The target was the tRNA-binding domain of the phenylalanine--tRNA ligase beta subunit from Oceanobacillus iheyensis.

Target sequence: AEKNENIVVGYVETCEKHPDADKLNVTQVSVGEETLQIVCGAPNIAKGQKVAVAKPGAVLPGNMKIKKVKLRGVESNGMICSLQELGLEEKYIPTDIAEGIFVFPEDEDIEVGSKVD

Starting minibinder sequence: QSPEERIEKFIKENPKHVKRIAKKLGIEYVKEIFSHFLSKNLTPAIQEIVVRKYLRRYAQIVEEEENN

Modelled complex:
């Protein structure tokens, strides 16, 4: 039987430009007891952020199944989610914070590795 | 805890931001926003964090408009 992976809180430990793609960054994201390499094209990705991470095997709204992939030769072992990928409608999202990945506010007490969904 | 109780508790815990938005857009719109996020497959803690982040931004936008 297939195991459905959940979306969890991650911490962006490093964020470096992709060697072969101008608009991609290669990140190392802690999800608790493990760290995942994730390639991210969002303009607002940065070291030190708490983010929502869909692990390989997660199924997101719209029946989007997350898999391990290679992006321009670099392996990506998950996806850092936007609000839209979490299933939220733009109608209720201020336009200036609707772009890119969702970043948890620093003043919220949220534990890396805890479930988002 | 019922959805209505969660909404009322959240309003009580975030009165500054809720009041400002409710004055401009109406309290029912605030409840509509909250209900939308509560309908999503997110844990209760994450739902409230998301709502709080957005109410904070909405309150800033309202404040900026009033100062211009």
């Amino acid at each position: 039987a297939e195991k459905n992976e959940n979306i969890v809180v991650g911490y962006v430990e490093t964020c470096e430009k992709h060697p072969d793609a101008d608009k991609l960054n290669v990140t190392q994201v802690s999800v608790g007891e493990e760290t995942l390499q994730i390639v991210c094209g969002a303009p607002n990705i940065a070291k030190g952020q708490k983010v929502a991470v869909a692990k390989p095997g997660a199924v997101l709204p719209g029946n989007m199944k997350i898999k391990k992939v290679k992006l321009r030769g670099v392996e990506s072992n998950g996806m850092i989610c936007s609000l839209q990928e979490l299933g939220l409608e733009e109608k209720y999202i201020p336009t200036d914070i609707a772009e890119g990945i969702f970043v948890f506010p620093e003043d919220e007490d949220i534990e890396v590795g805890s479930k988002v969904d | 805890q019922s959805p209505e109780e969660r909404i009322e508790k959240f309003i009580k815990e975030n009165p500054k931001h809720v009041k400002r938005i409710a004055k401009k857009l109406g309290i029912e719109y605030v409840k509509e926003i909250f209900s939308h996020f509560l309908s999503k497959n997110l844990t209760p803690a994450i739902q409230e964090i998301v709502v709080r982040k957005y109410l904070r931004r909405y309150a800033q936008i309202v404040e900026e408009e009033e100062n211009n």

All structures and outcomes here were predicted by computation, and none was tested experimentally.

Trial 1 made the swap Y58→F in the binder's fourth helix, removing the hydroxyl from a tyrosine that lay against target P94. The variant was predicted to preserve affinity, and the starting design remained the running best. F58 only grazed P94, suggesting that neither the hydroxyl nor close packing there mattered much in this background.

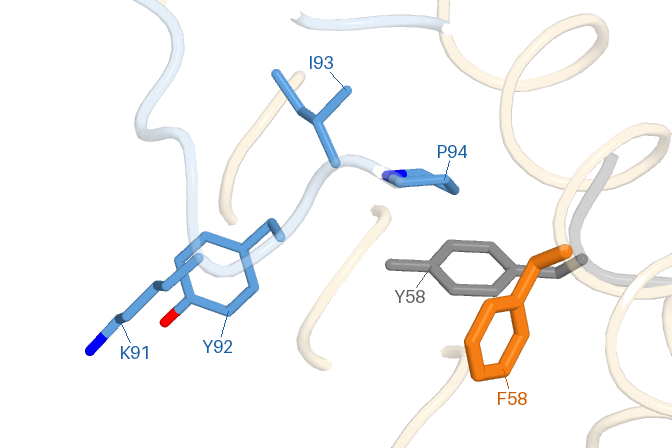
Y58→F beside target Y92 and P94, with the old side chain gray, the new one orange and target residues blue. Dashes in these pictures mark polar contacts in a single prediction; the text goes by what most predictions agree on, which may be fewer bonds.

Trial 2 made Y54→I a turn earlier, where the tyrosine rested on target I93 and P94. The model estimated that this greatly boosted binding, and the variant became the running best. I54 kept only the P94 contact, but elsewhere binder Y29 hydrogen-bonded to the backbone of target K91, while binder K53 and Y58 reached target I97 and Y92, respectively. A smaller, aliphatic side chain probably let the surrounding surfaces settle together.

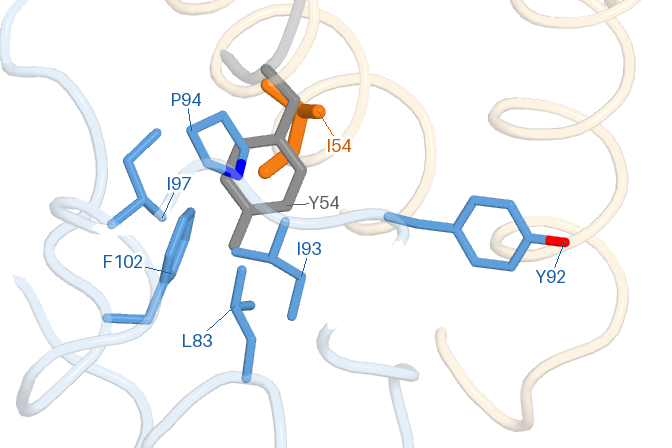
Y54→I among target Y92, I93, P94 and I97.

Trial 3 made F37→I in the third helix, replacing a ring that leaned on target L88. Predicted affinity stood above that of the running best, so the swap was kept. I37 still touched L88, and binder I49 renewed its contact with target F104. The compact, branched side chain may have fitted the leucine more comfortably than the ring did.

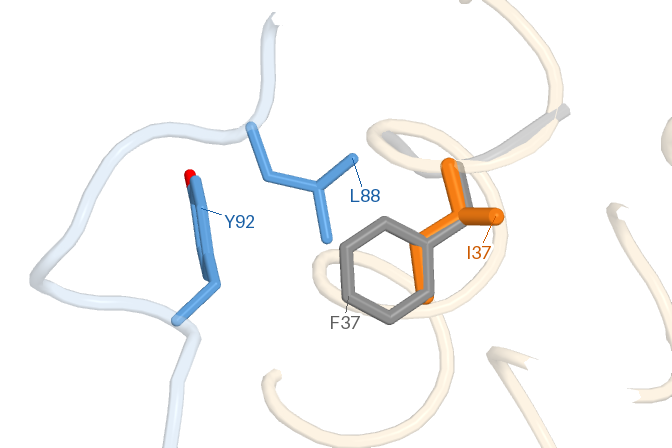
F37→I next to target L88 and Y92.

Trial 4 made I46→F in the fourth helix, where isoleucine contacted target F104, I110 and V116. In the prediction, the variant performed on par with the running best and was not adopted. The ring traded target I110 for L86 and F102, and binder L42 and T43 gained contacts along target K115 and V116. A wider hydrophobic reach was apparently insufficient by itself.

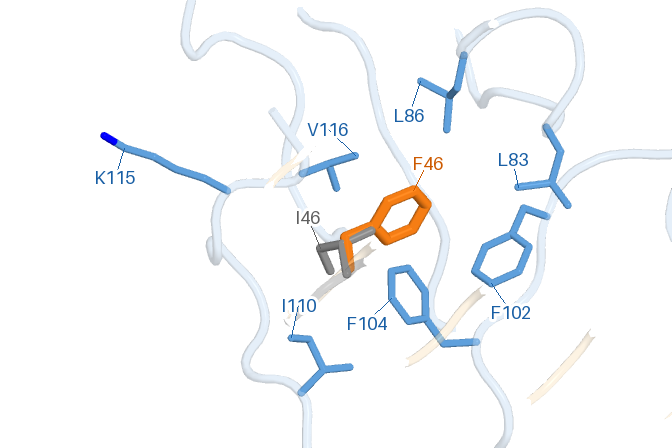
I46→F among target L86, F102, F104, I110 and V116.

Trial 5 combined two fourth-helix swaps, I46→F/Y58→M. Binder I46 still touched target F104, I110 and V116, while Y58 by now lay against target Y92 and P94 and hydrogen-bonded to the Y92 backbone. The computed change in binding was an increase, and both swaps were carried forward. F46 sat as in trial 4, M58 retained only P94, and binder L42 and T43 again gained contacts, including hydrogen bonds from T43 to the backbones of target K115 and V116. Methionine thus helped in the presence of F46, perhaps through its flexibility, but it was never tried alone.

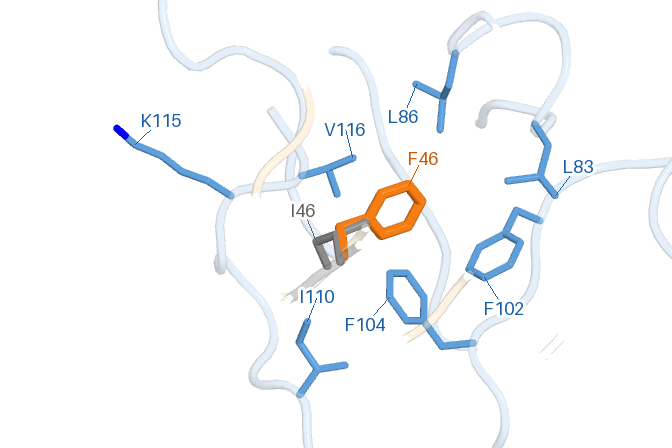
I46→F in the double variant, with target L86, F102, F104 and V116.

Trial 6 made P3→V in the first helix, at a position without lasting target contact. Modelled in complex, the variant seemed no different as a binder and was set aside. V3 also stayed clear of the target, which probably explained the indifference, although binder I33 picked up a contact with target Y92.

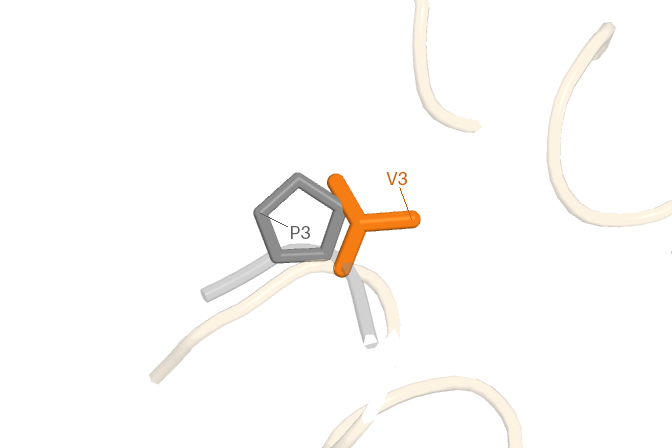
P3→V, with no target residue near enough to draw.

Trial 7 made L42→F in the loop between the third and fourth helices, where leucine touched target V116. The swap was predicted to lower affinity and was dropped. F42 met target L86 and L88 instead, and binder T43 lost a hydrogen bond to the V116 backbone. The bulkier ring likely unsettled the loop's hold on that stretch.

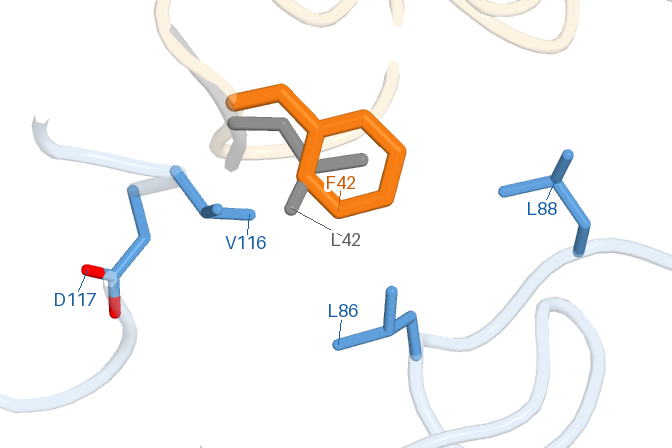
L42→F among target L86, L88 and V116.

Trial 8 made I33→L/I54→L. Binder I33, in the third helix, only brushed target Y92, and I54, in the fourth, rested on target P94. The model estimated that binding was essentially unchanged, and neither swap was kept. L33 settled against Y92, while L54 shifted to target I97. Both sites seemed to tolerate different branching at the same size and hydrophobicity, at least when changed together.

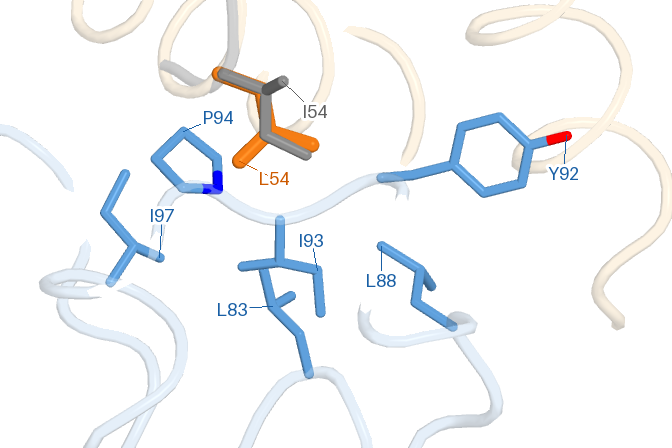
I54→L near target I93, P94 and I97.

Trial 9 made F46→Y, adding a hydroxyl to the fourth-helix ring that sat among target L86, F102, F104 and V116. Expected affinity fell below that of the running best, so F46 stayed. Y46 left L86 and F102, reached target V9, I110 and K115, and hydrogen-bonded to target S114. Meanwhile, binder T43 lost hydrogen bonds to the K115 and V116 backbones. Finding a partner for the hydroxyl probably drew the ring from its hydrophobic seat and disturbed the loop.

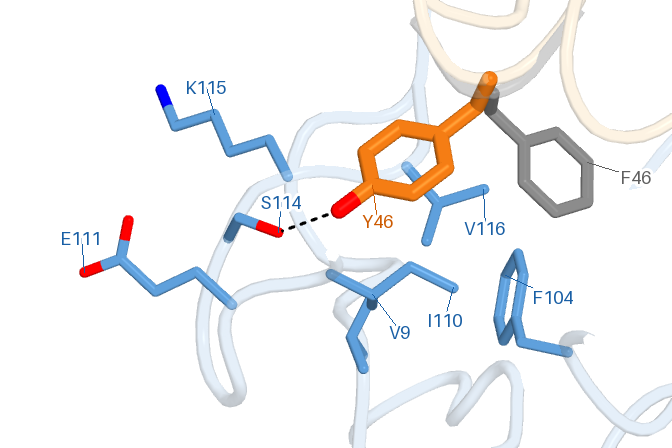
F46→Y with target F104, I110, S114, K115 and V116.

Trial 10 made R56→L in the fourth helix, where arginine formed a salt bridge with target D107. The variant was predicted to perform about as well as the running best, which was retained. L56 had no persistent target contact. The bridge apparently contributed little, as often happens when water competes for charged groups.

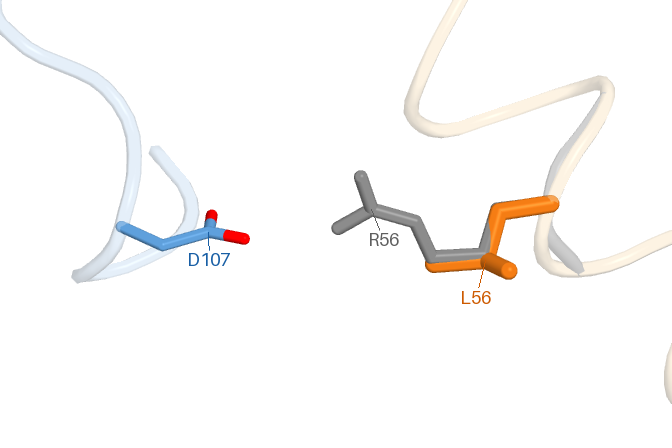
R56→L opposite target D107.

Trial 11 made T43→G in the binder's loop. The threonine touched target K115, V116 and D117 and hydrogen-bonded to the backbones of the first two. The computed change in binding was a decrease, and T43 stayed. Glycine preserved only the main-chain hydrogen bond with V116, and binder L42 lost its contact with that residue. The threonine side chain likely fastened the loop to the target, and glycine's flexibility may have added to the cost.

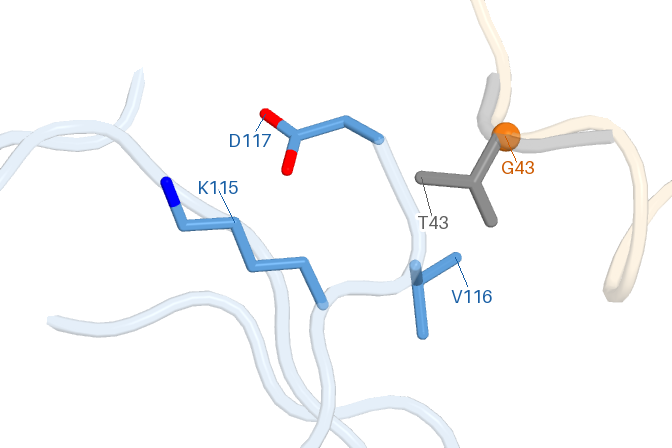
T43→G alongside target K115, V116 and D117.

Trial 12 made I61→M, late in the fourth helix, where isoleucine just skimmed target P94. In the modelled complex, the variant appeared neither a stronger nor a weaker binder, and it was not kept. The longer methionine made fuller contact with P94, but packing at this edge seemed to be worth little.

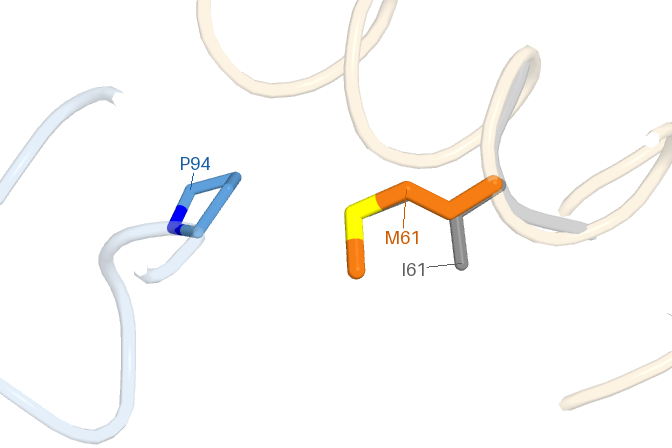
I61→M beside target P94.

Trial 13 made L42→P/K53→I. Binder L42, in the loop, touched target V116, while K53, in the fourth helix, lay along target I97, F102 and P105 and hydrogen-bonded to the backbone of target V103. The pair was predicted to lower affinity sharply and was discarded. P42 moved to target D117, and I53 kept F102 and P105 but lost I97 and the hydrogen bond. Binder I37 also parted from target L88, and binder T43 lost some of its hold. Proline may have distorted the loop, and isoleucine lacked lysine's reach and amino group, but their shares of the loss could not be separated.

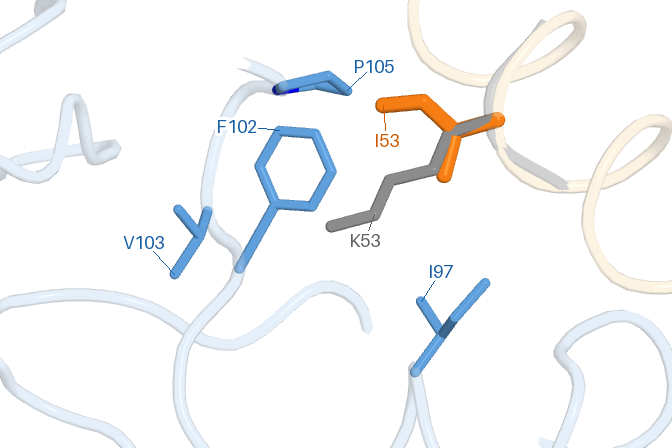
K53→I among target I97, F102, V103 and P105.

Trial 14 made R56→K, keeping the positive charge at the fourth-helix position that paired with target D107. The model estimated no real change in binding, and arginine was retained. The shorter lysine made no stable target contact, supporting the inference from leucine that this salt bridge was dispensable.

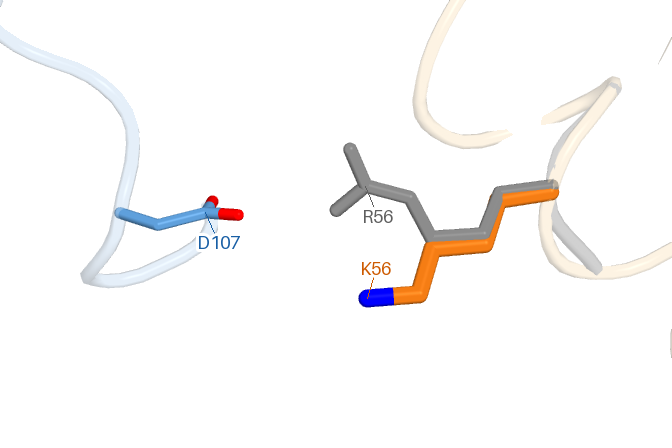
R56→K opposite target D107.

Trial 15 made H36→N/M58→W. Binder H36, in the third helix, touched target L88, E89 and Y92 and hydrogen-bonded to the E89 backbone, while M58, in the fourth, touched target P94. Predicted affinity stood level with that of the running best, and neither swap was adopted. N36 reproduced the histidine's contacts, and W58 spread over target Y92, I93 and P94, hydrogen-bonding to the Y92 backbone. Binder I61 closed on P94, but binder K40 lost its hydrogen bond to the backbone of target G87. Gains and losses may have cancelled.

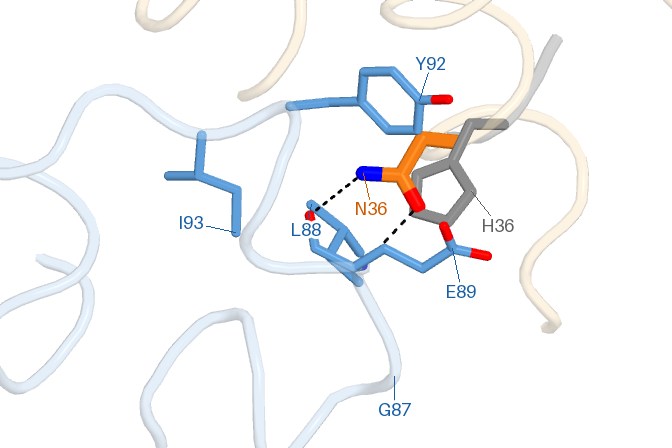
H36→N with target G87, L88, E89 and Y92.

Trial 16 made V51→M at a fourth-helix position with no sustained target contact. The variant was predicted to perform better against the target than the running best, and replaced it. M51 made no sustained contact either, so the contacts did not explain the gain. Altered packing within the binder was one possibility.

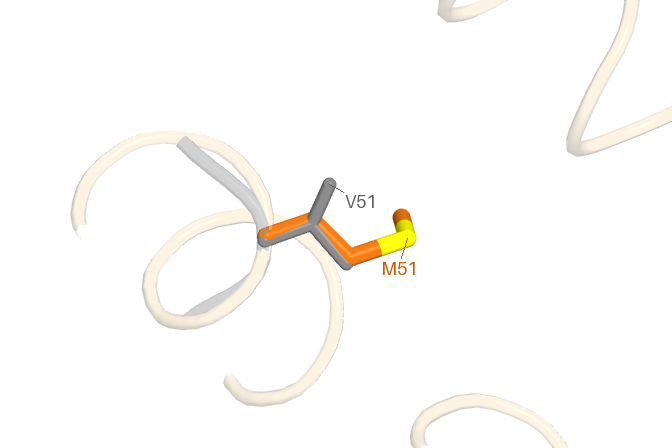
V51→M, with no target residue near enough to draw.

The best design overall carried F37→I/I46→F/V51→M/Y54→I/Y58→M. It was predicted to bind far better than the start, with a confidently modelled interface.

Final sequence: QSPEERIEKFIKENPKHVKRIAKKLGIEYVKEIFSHILSKNLTPAFQEIVMRKILRRMAQIVEEEENN

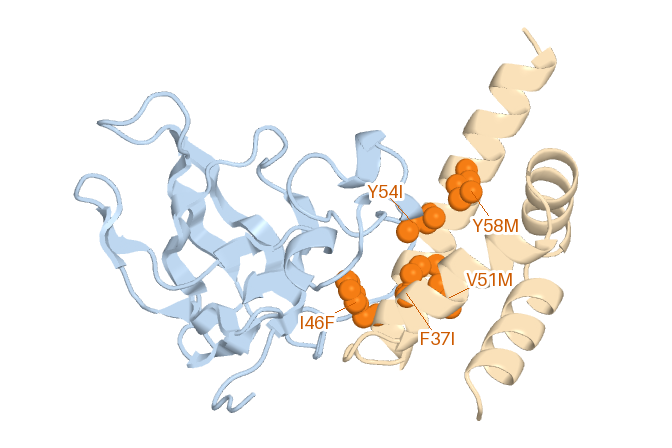
The whole final complex, with the target pale blue, the binder pale orange and side chains differing from the start as orange spheres.

For this target, the predictions favored well-fitted hydrophobic side chains bordered by hydrogen bonds to the target's backbone. On the binder, that meant a medium-sized aliphatic residue at 54 near target P94, isoleucine at 37 against target L88, and phenylalanine at 46 among target L86, F102, F104 and V116, the last bringing a gain only alongside methionine at 58. Methionine was also favored at 51, away from direct contact. In the binder's loop, leucine at 42 and threonine at 43 held the target around V116. Binder H36, K40 and K53 supplied hydrogen bonds to the backbones of target E89, G87 and V103, respectively, though none was tested alone.

The predictions disfavored a hydroxyl on the ring at binder position 46, phenylalanine at 42, glycine at 43 and especially proline at 42 combined with isoleucine at 53, all of which cost the loop some of its contacts with target K115 and V116. They were largely indifferent to the salt bridge from binder position 56 and to extra packing from position 61.